Biochemist: A leucine sits on a loop of our target, a cupin domain-containing protein from Aminiphilus, in a site that mixes greasy side chains with charged ones.

The target sequence is MPFISWNELPEREVTKGFHARMVHGEKATHSLWRIEEGSVLKLHSHPHEQFTYVLEGALELDVEGEVRVLRPGEGAYIPSDTPHMGKALRPCLVMDFFAPVREDYRDAERPR

The starting minibinder is SEEEDENFDPEYYEQFLEEYSEEELENVKEMLKRKARRTKSPRKRRWYRRLAQVVKDFMERRRR

Backbone model:
Amino acid sequence: MPFISWNELPEREVTKGFHARMVHGEKATHSLWRIEEGSVLKLHSHPHEQFTYVLEGALELDVEGEVRVLRPGEGAYIPSDTPHMGKALRPCLVMDFFAPVREDYRDAERPR
Amino acid sequence: SEEEDENFDPEYYEQFLEEYSEEELENVKEMLKRKARRTKSPRKRRWYRRLAQVVKDFMERRRR
């Protein structure tokens, strides 16, 4: 089925204060994040390149030491293996795109 | 280059580390060291090194 309704997808807390709905394609993952105010995304990196866009709220994002507060309509491109961290200054709704597929997220969703 | 060092604020980063476990701090420290060795950007290399030192110093203080 090629059509997506985010409201009909399950939401799970991936890490403290970060709630995601996920769609996994053949080569990419889309995720919609609902982030509680004050939640911290700990410094990390991953091999997946990432586009992040704020749909609601205010997200402070640090990409290799460059710090910005992103508001609705603003985003960032995070290349492969690039350390980043962040903090939700308000309740946020954020759209992420990853390539390749976030198999780690998909594996965490599967029954054993 | 020294002026770039003066723009680095350890206290900004330390505020976030309280939520990290010791395993997470160790993993982050090692990632930062690895990136420092591999980056071709002198500015990014310095950022990686200084942040790794902030994490190391924080871990040492937490141990007592």

How does the binder meet that leucine?

Structural biologist: Everything here, structure and outcome alike, is computed rather than measured. The leucine is target L43, and binder V28, M31 and L32 lie against it from helix 3. Helix 2 covers the neighboring strands, and helix 4 reaches target E64. Each mutant is compared with the parent, meaning the best design so far.

Biochemist: Take E19W with W47H. Binder E19, in the loop after helix 2, makes a backbone hydrogen bond with target K42, and W47, in helix 4, rests on target E64 and G65. Is this mutant predicted to bind worse than the parent?

Structural biologist: Yes, far worse. No reliable bound arrangement emerges, and the blame can't be assigned to either swap.

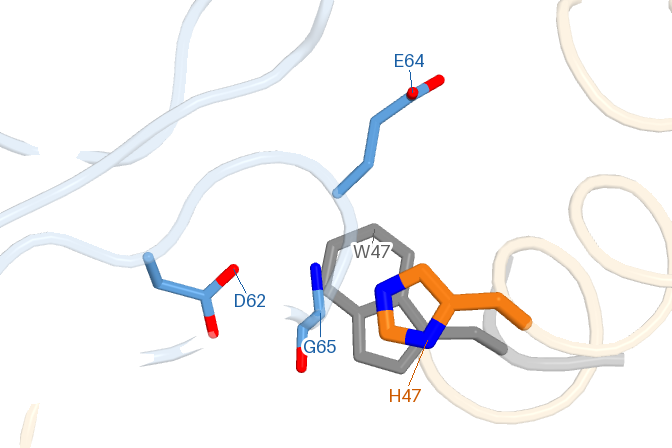
W47H near target D62, E64 and G65, with the old side chain gray, the new one orange and target residues blue. In every panel, a dashed line is a polar contact in that particular model; the text follows the consensus of the predictions, so the two can differ.

Biochemist: In helix 2, Y13 hydrogen-bonds to target D62 and leans on target M85. Is Y13S predicted to be better, worse or a tie?

Structural biologist: Worse. Serine only grazes M85 and loses the D62 bond. It is probably too short to put its hydroxyl where tyrosine does.

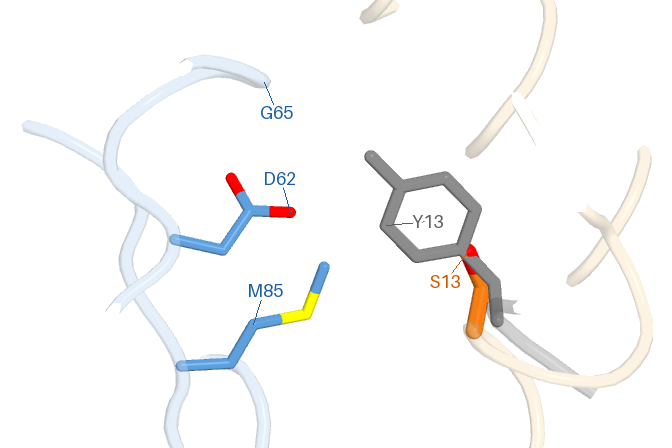
Y13S beside target D62, G65 and M85.

Biochemist: Loop residue Y20 lies against target K42 and hydrogen-bonds to the target L43 backbone, while L51, in helix 4, just brushes L43. What happens to predicted binding with Y20W and L51M?

Structural biologist: It gets much weaker. M51 reaches L43, but binder M31 loses it, and W20 keeps K42 without the hydrogen bond. The larger ring may crowd the loop, though neither swap is tested alone.

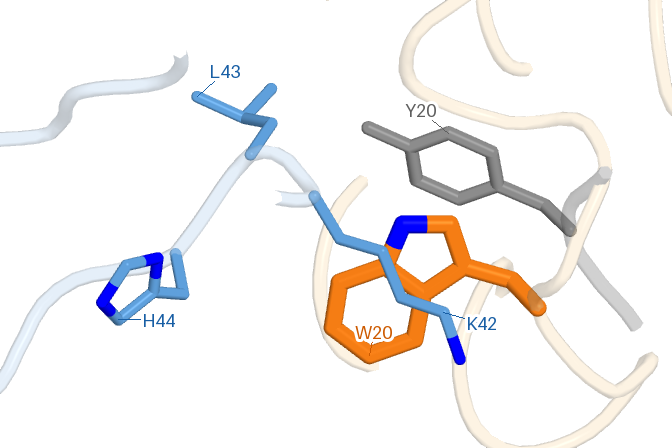
Y20W beside target K42, L43 and H44.

Biochemist: Back to E19 and its backbone bond with target K42. Is E19D expected to bind worse?

Structural biologist: No, better, and it becomes the parent. D19 hardly meets K42, but binder F16 gains a backbone-to-backbone hydrogen bond with target L43 and contact with target G86, and binder L17 settles on L43. The shorter side chain may help helix 2 seat itself. Y13S shows the same gains, though, so they aren't the whole explanation.

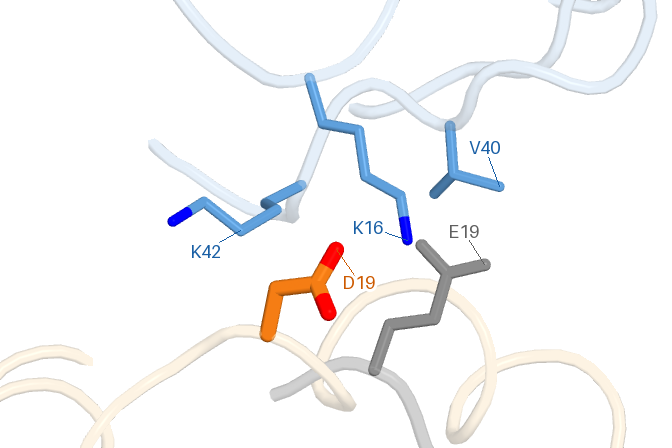
E19D near target K16, V40 and K42.

Biochemist: Besides that backbone bond, F16 now touches target V40, K42, M85 and G86. How would the prediction class F16Y?

Structural biologist: As worse. Tyrosine gains a hydrogen bond to target E60, but the backbone bond goes, and binder L17 and Y20 no longer press on L43. Accommodating the hydroxyl seems to pull the helix out of position.

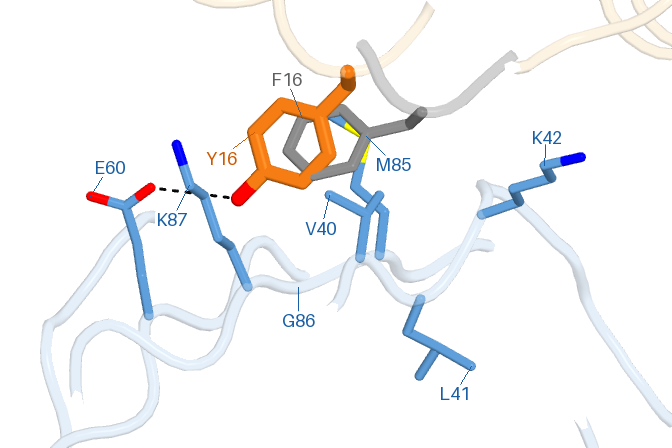
F16Y among target V40, K42, E60, M85, G86 and K87.

Biochemist: Y13 still bonds to target D62 and rests on target M85. What does Y13H do to modelled binding?

Structural biologist: It weakens it greatly. Histidine only skims D62, and binder F16 and L17 lose their hold on target L43. A smaller polar ring apparently can't span D62 and M85.

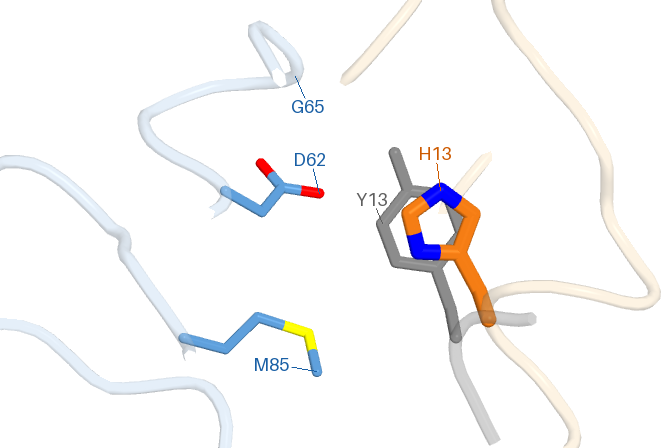
Y13H beside target D62, G65 and M85.

Biochemist: Now F16T with Y20F. F16 covers the target's V40 and M85 patch, Y20 touches target K42 and L43, and both bond to the L43 backbone. Is the mutant predicted to be worse?

Structural biologist: Yes, by a wide margin. T16 keeps only M85, and F20 only K42. Threonine probably leaves much of the patch bare, but the paired swaps prevent a firm attribution.

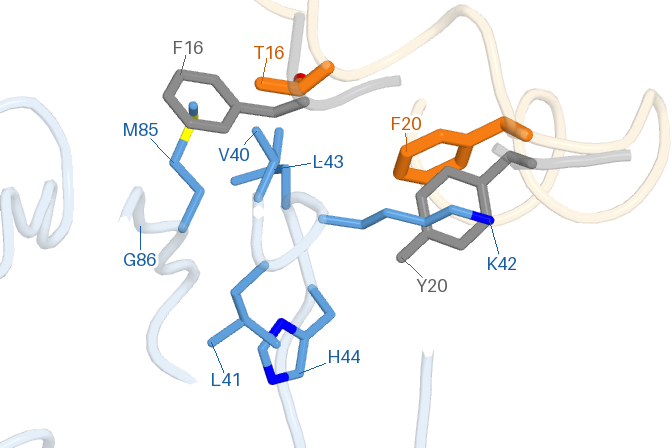
F16T and Y20F near target V40, K42, L43, M85 and G86.

Biochemist: L17, in helix 2, sits against target L43. Is L17N better, worse or level in the prediction?

Structural biologist: Far worse, with no dependable placement on the target. Asparagine's amide needs hydrogen-bond partners, which a leucine side chain can't offer, so this spot likely needs a nonpolar residue.

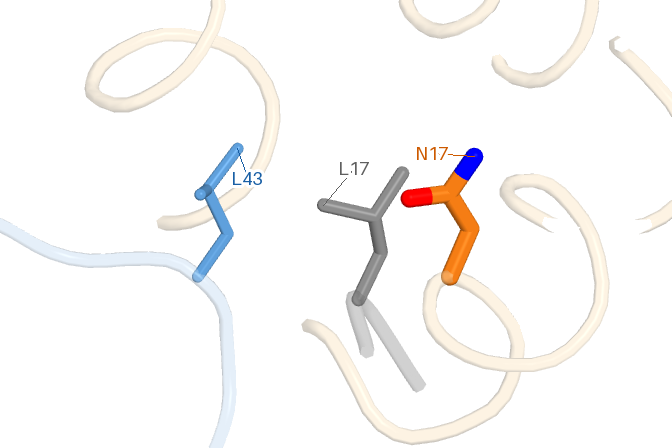
L17N beside target L43.

Biochemist: M31, in helix 3, touches target P83 in this parent. Where does predicted binding go with M31W?

Structural biologist: Down. Tryptophan reaches target L43 and S45 as well as P83, so the contacts don't explain the drop. The rigid ring may simply fit awkwardly.

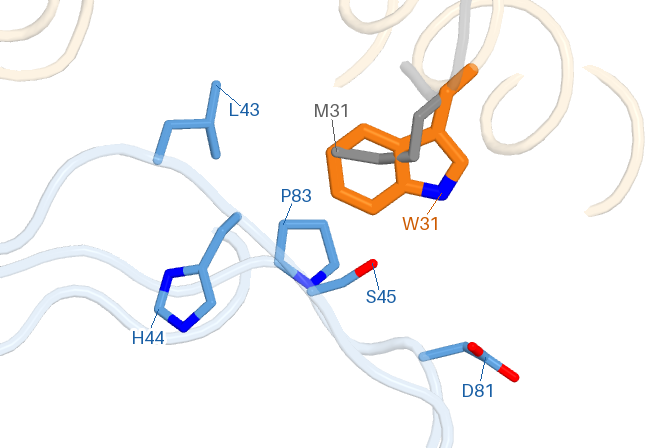
M31W near target L43, H44, S45, D81 and P83.

Biochemist: Next, Y13E with K35Q. Y13 holds target D62 and M85, while K35, in helix 3, bonds to the target D81 backbone and touches target P83. Is the pair computed to bind worse?

Structural biologist: Yes, much worse, and no convincing complex forms. Glutamate facing D62 would pit negative charges against each other, though K35Q may contribute too.

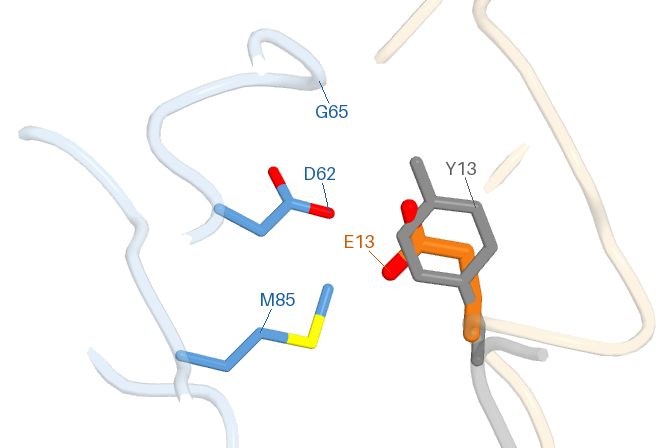
Y13E beside target D62, G65 and M85.

Biochemist: Y12, in helix 2, lies against target E60. What's the predicted verdict on Y12R?

Structural biologist: Far worse. Arginine forms salt bridges with target E60 and D62 and touches target V67, yet binder F16, L17 and Y20 all lose contacts with L43. Exposed charge pairs compete with water and probably can't repay that loss.

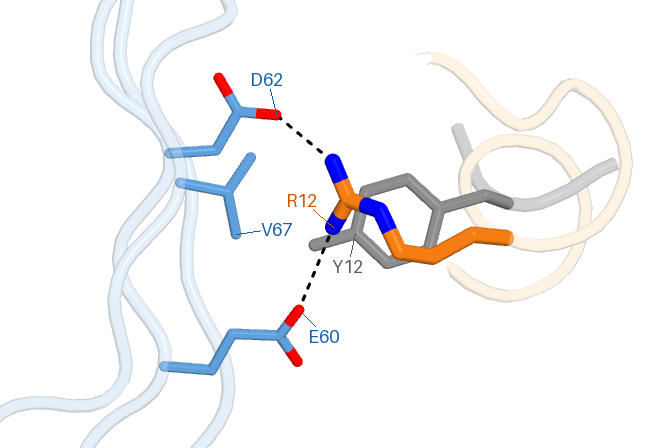
Y12R near target E60, D62 and V67.

Biochemist: L17 and Y20 both touch target L43, and Y20 also has its backbone bond and the target K42 contact. What is expected from L17H with Y20K?

Structural biologist: Binding gets far weaker, and the binder can't be placed with confidence. Both swaps bring polar groups to L43, and lysine may also repel K42. Either could be responsible.

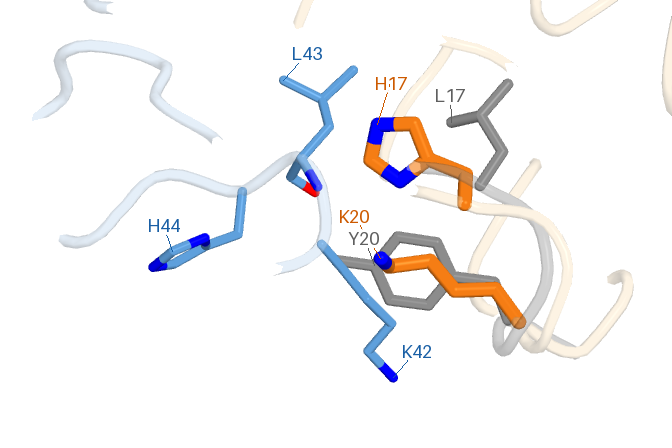
L17H and Y20K, laid onto the parent's pose, near target K42, L43 and H44.

Biochemist: Suppose Y20, with those same contacts, changes alone. Is Y20M predicted to bind worse?

Structural biologist: No, better, so the parent now carries E19D and Y20M. Methionine keeps K42 and gives up the L43 contacts, hydrogen bond included, while binder E24 regains a salt bridge with K42. A flexible, uncharged chain may suit this loop better than a ring.

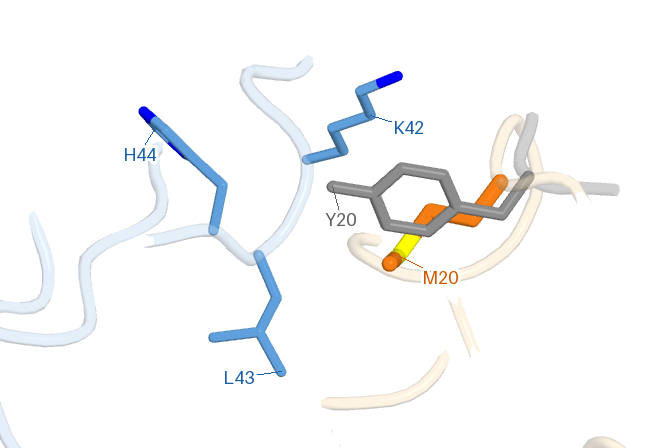
Y20M beside target K42, L43 and H44.

Biochemist: K35 now rests on target D81 and bonds to its backbone. Does the prediction put K35S ahead, behind or level?

Structural biologist: Behind. Serine makes no lasting contact with the target, presumably because it lacks lysine's reach.

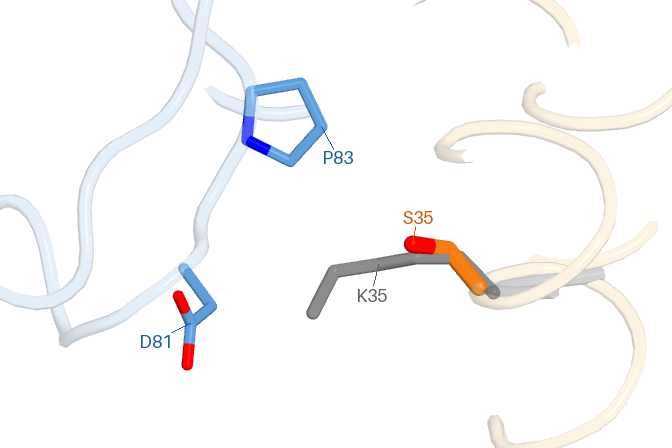
K35S near target D81 and P83.

Biochemist: Y48, in helix 4, hydrogen-bonds to target E64 and lies against it and target P83. How does modelled binding respond to Y48P?

Structural biologist: It weakens. Proline holds on to neither residue, and a new salt bridge from binder K35 to E64 doesn't compensate. Proline also lacks a backbone NH, so it may disturb the helix.

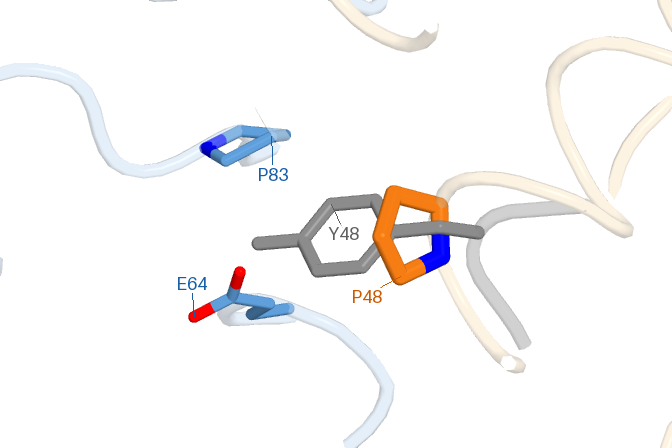
Y48P near target E64 and P83.

Biochemist: Consider L17V with L32V. L17 touches target L43, while L32, in helix 3, only brushes L43 and target P83. Is this mutant expected to be worse?

Structural biologist: No, it's better, and both swaps join the parent. V17 keeps L43 and V32 still grazes it. Binder M20 and M31 now reach L43 too, and D19 makes a backbone bond with target K42. Smaller nonpolar side chains may let their neighbors close in, but neither swap can claim the credit alone.

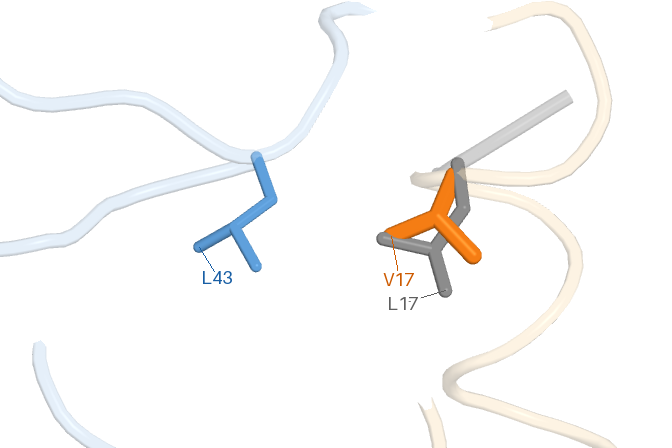
L17V beside target L43.

Biochemist: W47 covers target E64, G65 and M85. Better, worse or a tie for W47R, as predicted?

Structural biologist: Worse. Arginine keeps only G65 and forms no salt bridge with E64. The broad, flat ring probably covers this surface more effectively than a mobile charged chain.

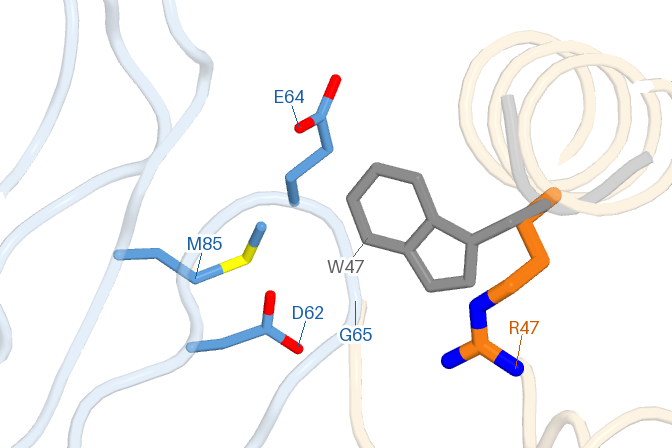
W47R near target D62, E64, G65 and M85.

Biochemist: E4, in helix 1, makes only glancing contact with target E66. What happens to predicted binding with E4D?

Structural biologist: It's roughly unchanged, and the parent stays. Aspartate has no steady contact, which suggests this position contributes little.

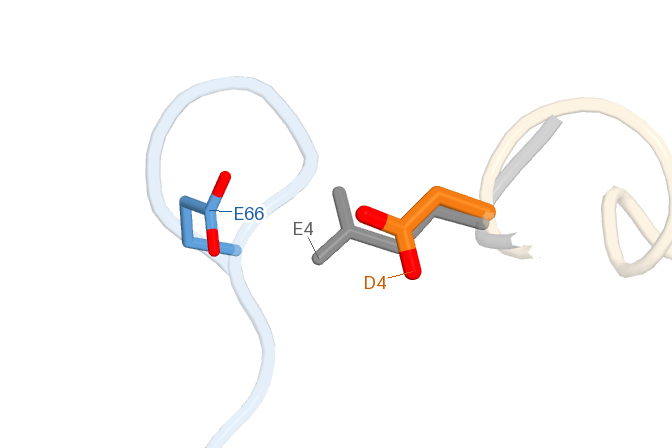
E4D near target E66.

Biochemist: So which design comes out best?

Structural biologist: The one with L17V, E19D, Y20M and L32V. It is predicted to bind far better than the start, with a confidently modelled interface.

Its sequence is SEEEDENFDPEYYEQFVEDMSEEELENVKEMVKRKARRTKSPRKRRWYRRLAQVVKDFMERRRR

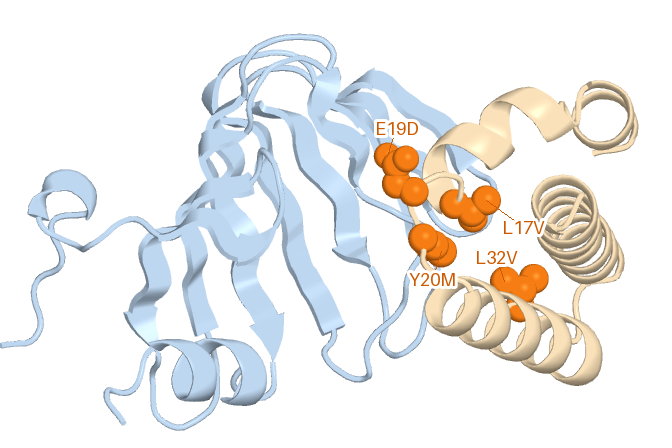
The final complex, with the target pale blue, the binder pale orange and side chains that differ from the start as orange spheres.

Biochemist: And what does this target want from a binder?

Structural biologist: The predictions favor a close nonpolar collar around target L43, made of binder V17, M20, V28, M31 and L51. Beside it, binder F16 covers target V40, M85 and G86 and pairs its backbone with L43. In the adjoining loop, they prefer aspartate to glutamate at binder position 19.

Around that core, they favor side chains that combine reach with surface. Binder Y12, Y13 and Y48 hydrogen-bond to target E60, D62 and E64, respectively. Binder W47 spreads over target G65 and M85, and binder K35 extends to the target D81 backbone.

They disfavor a polar residue at binder position 17, extra bulk at 31, smaller side chains at 13 or 35, and proline at 48. They also argue against trading the rings at 12 or 47 for arginine, or adding a hydroxyl at 16. Here a new salt bridge or hydrogen bond appears to be a poor bargain when it loosens the fit around target L43.